Editing a minibinder against bacterial acetylornithine aminotransferase

The target, acetylornithine aminotransferase (possibly just one domain of it): MYFATNEFIKLSCEHGFLIYVDGFHSMNCVGGPIENEGRLKYIDGCTDSLLIPPVIKGDPCLNALYFPKETKQTFHTHPSFRLGVVLKGKGICEHQGGESDLIPGKVFMIPKDCEHRFQTDNSELVVVAFHPDSDYGPEHQDHPMINKTEIHGISAKNIKNIQTT

The starting binder, 81 residues long: GRRFDVEVYIDDGDLDVFVYDDDGNEIDVDDDDDDDVDRYDVDANDPNMPTFDVDADVLRINLYDSDTGRRYKIFVLRRRR

The predicted pose of the binder on its target:
Amino acid sequence: MYFATNEFIKLSCEHGFLIYVDGFHSMNCVGGPIENEGRLKYIDGCTDSLLIPPVIKGDPCLNALYFPKETKQTFHTHPSFRLGVVLKGKGICEHQGGESDLIPGKVFMIPKDCEHRFQTDNSELVVVAFHPDSDYGPEHQDHPMINKTEIHGISAKNIKNIQTT
Amino acid sequence: GRRFDVEVYIDDGDLDVFVYDDDGNEIDVDDDDDDDVDRYDVDANDPNMPTFDVDADVLRINLYDSDTGRRYKIFVLRRRR
């Protein structure tokens, strides 16, 4: 089970992973169980799923990442940090400072602009990752409702002086 | 196996986390001297990639992002073997 809340919560667990984002007001939501594979195709044979979506683009989000056996990702970076926990399996993260072993319950943080890659051998790897700055979600400059708001068959996006400023 | 009872309160921007073990004993996540809690303070812009072993029942991370000024508090609950 995974959830987001701005309110009081009581829970009982054998294992837990809690992130508090100071100054952020999220959606209250609940989901789970975390599935056995990702719903989206990512890179290098890996898949992912959005667990806690952002309210608007740029808000924090939570993802599950799925690395099959014999994965060797291409080296890459992110423009913001990632904070992750290993749910299942075994792998490594190769990075500028060396290699980090990844086993269930291991917590890791990938700094902004840190070149890294995940690798697996004889085991899959599943992680949950927190992203502080999503590149998905509604945004003011491409408002999801305005394109589908029509006045005499013309989208409001194409009508001058009608959009709120 | 052992379980945790967790209560989380958000009151006027303040976060309070209360953790209890199977026996109903509180694990004081704010106590620097509690050997059931491993604690880290982390800068999100440190070029090194840290990992955090959970050797205690609770891992607490205070994460600061100096680029945005935003703060994050992380709690990981795991039974020791």

The binder paired its strands with three stretches of target backbone, Ile9 to Cys13, Gly16 to Asp22 and Val107 to Met109, and its side chains reached target residues including Phe17, Tyr20 and Phe81. Structures and binding effects alike were a model's plausible estimates, and none was measured. Each mutant was built on and compared with the reference, the best design up to that point.

Mutant 1. Introducing p.Phe4Gln and p.Arg78Met decreased the binder's predicted affinity. Gln4 kept the backbone pairing with target Cys13 but lost the hydrogen bond to target Ser12, and neighbouring Arg3 gave up its salt bridge to target Glu14. Binder residue 78 only grazed the target in either form. The loosening around the first strand may have been the cost, and the starting design remained the reference.

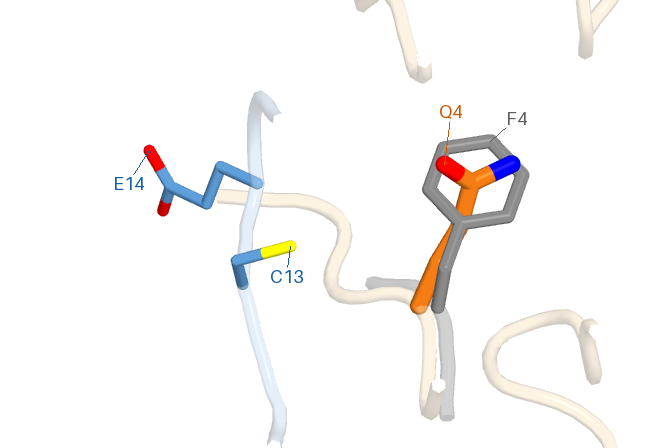
The p.Phe4Gln edit beside target Cys13 and Glu14, with the old side chain gray, the new one orange and target residues blue. Each close-up shows one of several predicted models, with close polar atoms joined by dashes; only those that persist from model to model count as bonds in the text.

Mutant 2. When p.Glu7Met, p.Arg70Lys and p.Ile74Lys were applied, predicted binding fell sharply. Binder Glu7 had formed a salt bridge with target Lys10, and Ile74 had sat among target Phe17, Ile19 and Leu83, a poor place for a charge. The binder shifted, plausibly for these reasons: Met7 now met target Phe3, Leu11 and Cys13, Lys74 lay against target Tyr20, and Lys70 found no stable partner. The edits were dropped.

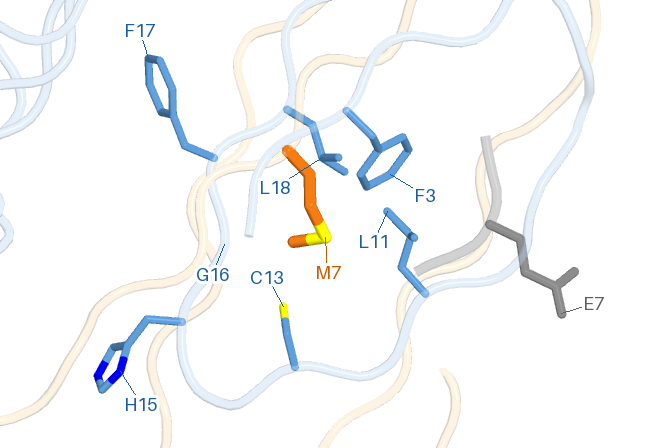
The p.Glu7Met edit, with the old binder laid onto the new pose, near target Phe3, Leu11, Cys13, Phe17 and Leu18.

Mutant 3. Once p.Tyr9Asp and p.Pro50Gln were in place, the binder was predicted to bind more tightly. Asp9 still leaned on target Phe8, while Gln50 kept the backbone bond to target Met109 without proline's packing. Elsewhere, binder Pro47 gained a backbone hydrogen bond to target Gln96, and Arg78 bonded to the backbone of target Pro104. Removing the rigid proline may have let the nearby loop settle, though neither edit was tested alone. This became the reference.

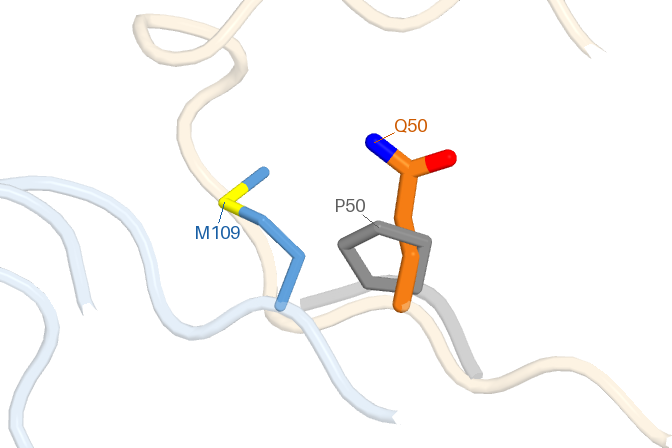
The p.Pro50Gln edit beside target Met109.

Mutant 4. Introducing p.Gln50Phe and p.Leu63Gln lowered the computed affinity. Phe50 restored packing against target Met109, but the bond from binder Pro47 to target Gln96 disappeared. Gln63 still touched target Phe81, although a polar amide probably suited that ring less well than leucine had. Neither edit was kept.

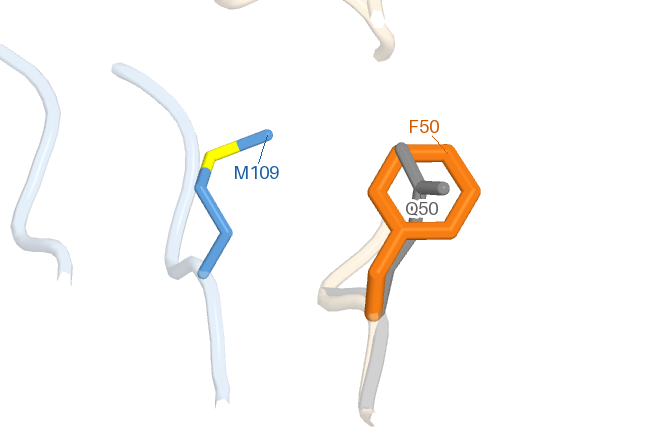
The p.Gln50Phe edit beside target Met109.

Mutant 5. With p.Ile10Ala, p.Leu59Trp and p.Arg70His applied, modelled binding went down. Ile10 had spanned target Asn6 and Tyr20; alanine gained a backbone bond to target Glu7 but no longer reached the tyrosine, a plausible source of the loss. Trp59 met target Val107 as leucine had, and His70 lacked even arginine's glancing contacts. The reference stood.

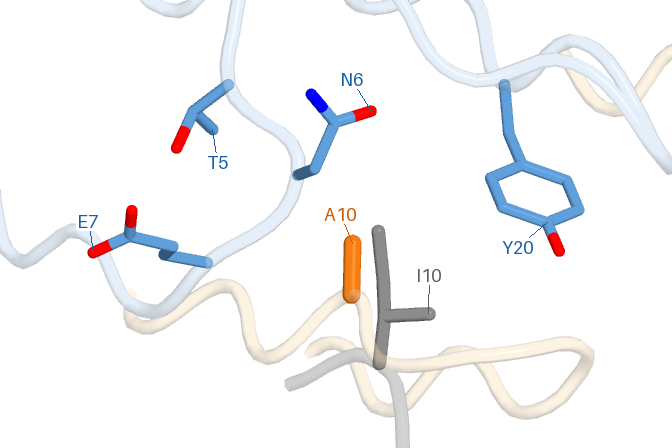
The p.Ile10Ala edit near target Thr5, Asn6, Glu7 and Tyr20.

Mutant 6. After p.Phe52His and p.Tyr72Ala were introduced, the binder was expected to bind more loosely. Tyr72 had nestled against target Val21, Phe81 and Phe130, whereas alanine merely brushed target Ile19 and Tyr20. His52 kept its backbone pairing with target Val107 but stopped packing there. Both edits removed hydrophobic contact, so either could have been responsible, and both were discarded.

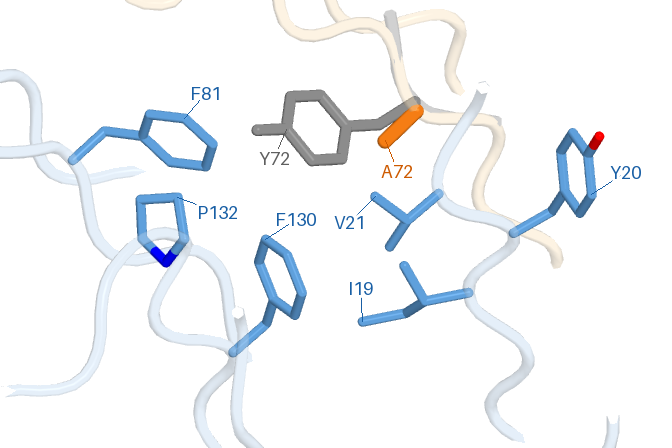
The p.Tyr72Ala edit among target Tyr20, Val21, Phe81 and Phe130.

Mutant 7. Introducing p.Asp9Ile and p.Arg78Gln left predicted affinity essentially unchanged. Ile9 made less contact with target Phe8 than aspartate had. Gln78 exchanged arginine's hold on target Pro104 and Gly105 for contact with target His15, suggesting that this loop residue had more than one acceptable resting place. The reference was retained.

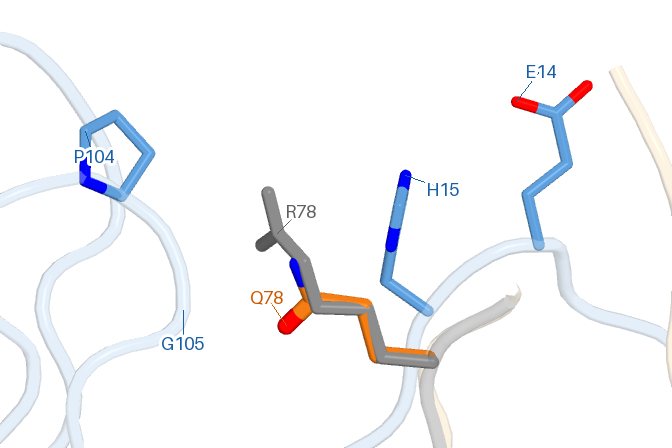
The p.Arg78Gln edit near target Glu14, His15, Pro104 and Gly105.

Mutant 8. When p.Asp65Glu and p.Lys73Val were applied, computed binding stayed flat. Glu65 lay against target Phe81 as aspartate had, and Val73 preserved both the backbone pairing and the packing with target Tyr20. Lysine's charge therefore seemed dispensable here, but the edits were not carried forward.

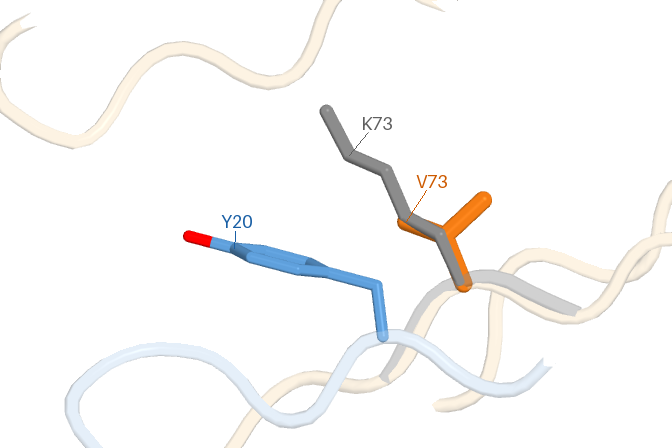
The p.Lys73Val edit beside target Tyr20.

Mutant 9. Once p.Val8Ile and p.Leu77Ala were made, the binder was predicted to bind as before. The extra carbon of Ile8 reached target Leu18 as well as Ile9, while Ala77 stopped packing against target Gly16. Both residues kept their backbone pairing, which perhaps mattered more than side-chain size. The reference did not change.

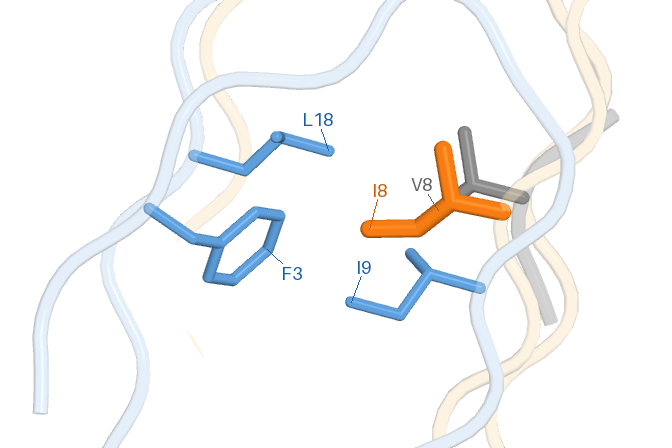
The p.Val8Ile edit near target Phe3, Ile9 and Leu18.

Mutant 10. Introducing p.Val17Leu, p.Ile74Val and p.Val76Leu increased the predicted affinity. Leu17 rested on target Leu18, which valine had scarcely reached. Val74 retained target Phe17, Ile19 and Leu83 as partners, and Leu76 retained target Phe17 and Val107. Together, these modest changes in size probably improved the hydrophobic fit, though their separate shares were unknown. This mutant became the reference.

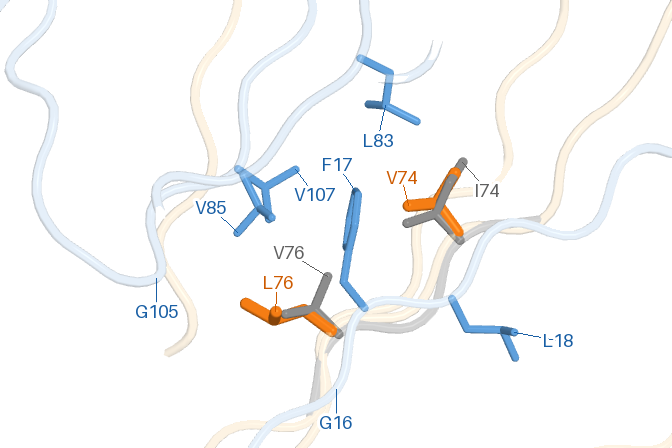
The p.Ile74Val and p.Val76Leu edits among target Phe17, Leu83, Val85 and Val107.

Mutant 11. With p.Asn48Leu and p.Phe75His applied, modelled binding held about level. Leu48 settled against target Gln96, which asparagine had only skimmed. His75 kept its backbone bond to target Leu18 but lost phenylalanine's packing. The changes may have cancelled, or both may have been minor; neither was kept.

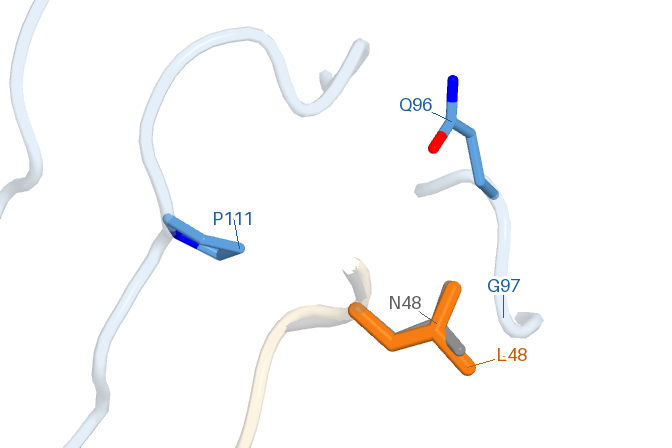
The p.Asn48Leu edit near target Gln96, Gly97 and Pro111.

Mutant 12. After p.Asp5Glu and p.Arg78Tyr were introduced, the binder was expected to bind much as before. Glu5 kept the hydrogen bond to target Ser12 and added packing there. Tyr78 reproduced arginine's bond to the backbone of target Pro104 and also covered target His15. The added contact brought no evident benefit, and the reference stayed.

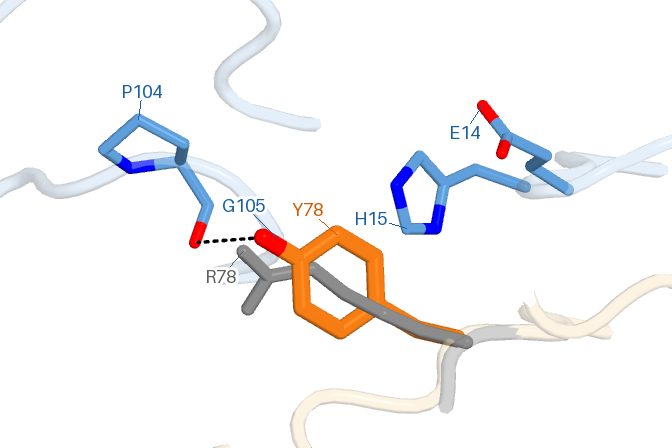
The p.Arg78Tyr edit near target Glu14, His15, Pro104 and Gly105.

Mutant 13. Introducing p.Arg3Leu and p.Val8Ile made little difference to the computed affinity. Leu3 still lay against target Cys13 and Glu14 but could not supply arginine's hydrogen bond to target Ser12. Ile8 kept its backbone pairing with target Ile9 and now packed against target Phe3 and Leu18. The trade appeared about even and was not adopted.

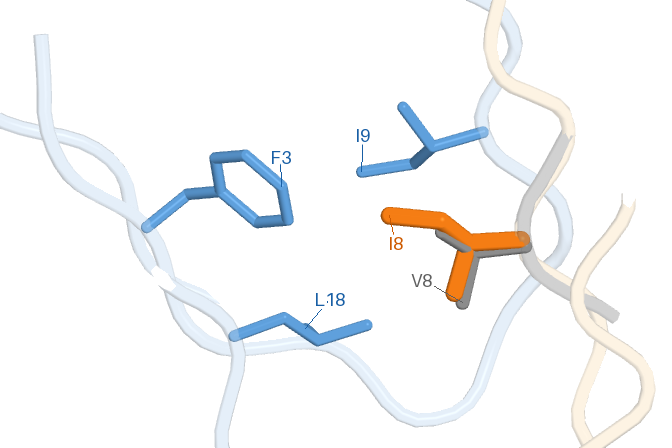
The p.Val8Ile edit beside target Phe3, Ile9 and Leu18.

Mutant 14. When p.Asp9Tyr, p.Leu63Val and p.Tyr72Asp were applied, predicted binding went down. Tyr9 touched target Phe8 as aspartate had. Asp72 bonded to the backbone of target Asp22 but vacated target Val21, Phe81 and Phe130, while the shorter Val63 pulled back from the same phenylalanine, Phe81. Binder Arg71 also lost its backbone pairing. As in mutant 6, uncovering this aromatic patch was a likely cause, and the edits were dropped.

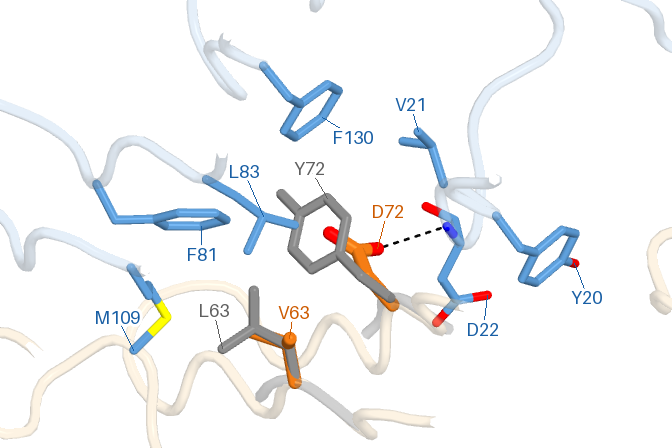
The p.Tyr72Asp and p.Leu63Val edits near target Val21, Asp22, Phe81, Met109 and Phe130.

Mutant 15. Once p.Gly1Ser, p.Val8Ile and p.Leu76Phe were made, the binder was predicted to bind about as tightly. Binder residue 1 remained peripheral, and Ile8 again reached target Phe3 and Leu18. Phe76 added target Gly16, Val85 and Gly105 to leucine's partners, while binder Arg78 lost its packing on that Gly105. There seemed to be room for a ring but no clear reward, so the reference stood.

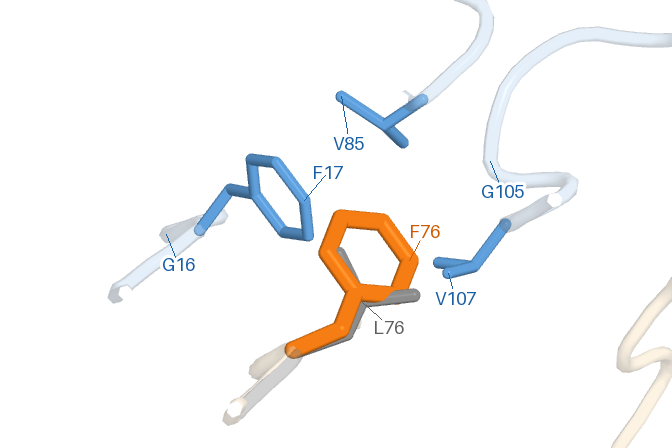
The p.Leu76Phe edit among target Gly16, Phe17, Val85, Gly105 and Val107.

Mutant 16. Introducing p.Leu15Asn, p.Leu17Phe and p.Arg78Gln decreased the modelled affinity. Asn15 added a hydrogen bond to target Tyr20, and Phe17 swung from target Leu18 onto that tyrosine, which lost its contacts with binder Ile10 and Gly13. Gln78 let go of target Pro104, but that edit had been tolerated in mutant 7, so the rearrangement around target Tyr20 was the likelier cause. The edits were not kept.

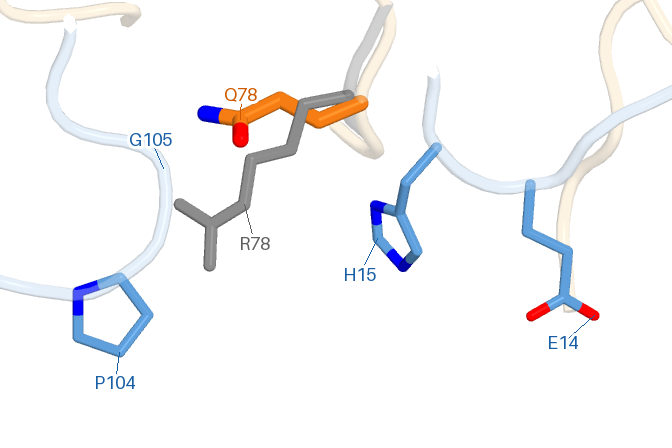
The p.Arg78Gln edit beside target Glu14, His15, Pro104 and Gly105.

The best design overall was mutant 10, carrying p.Tyr9Asp, p.Val17Leu, p.Pro50Gln, p.Ile74Val and p.Val76Leu. It had a confidently modelled interface and was predicted to bind far better than the starting design.

Its sequence: GRRFDVEVDIDDGDLDLFVYDDDGNEIDVDDDDDDDVDRYDVDANDPNMQTFDVDADVLRINLYDSDTGRRYKVFLLRRRR

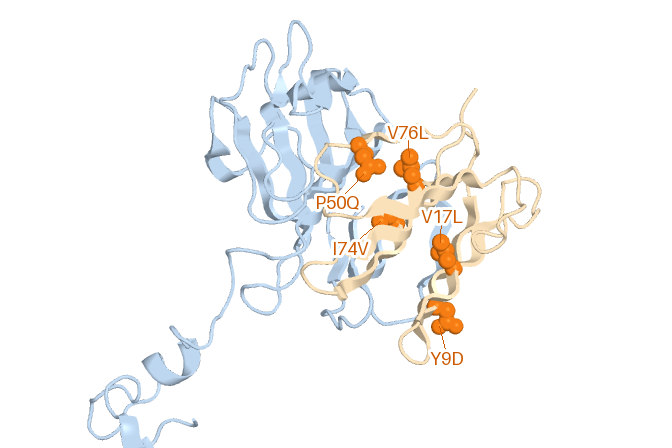
The whole final complex, with the target pale blue, the binder pale orange and side chains that differ from the start as orange spheres.

The predictions favored a binder that kept its backbone pairing with all three target stretches and covered the hydrophobic surface between them. That meant aliphatic residues at binder positions 74 and 76 against target Phe17, Leu83 and Val107, Tyr72 and Leu63 around target Phe81, and Phe52 on target Val107. Binder Ile10 and Leu15 served target Tyr20, and Leu17 served target Leu18. Glutamine at binder position 50 accompanied better results than proline or phenylalanine, and the best design retained salt bridges from Glu7, Asp53 and Asp67 to target Lys10, Lys106 and Lys112.

Binder positions 8, 73 and 78 appeared tolerant, and extra contact there brought no clear predicted gain. Since edits always came in groups, the warnings were inferences too: the predictions argued against a charge at binder position 74, small or polar replacements at 63 and 72, and disturbing the packing around target Tyr20.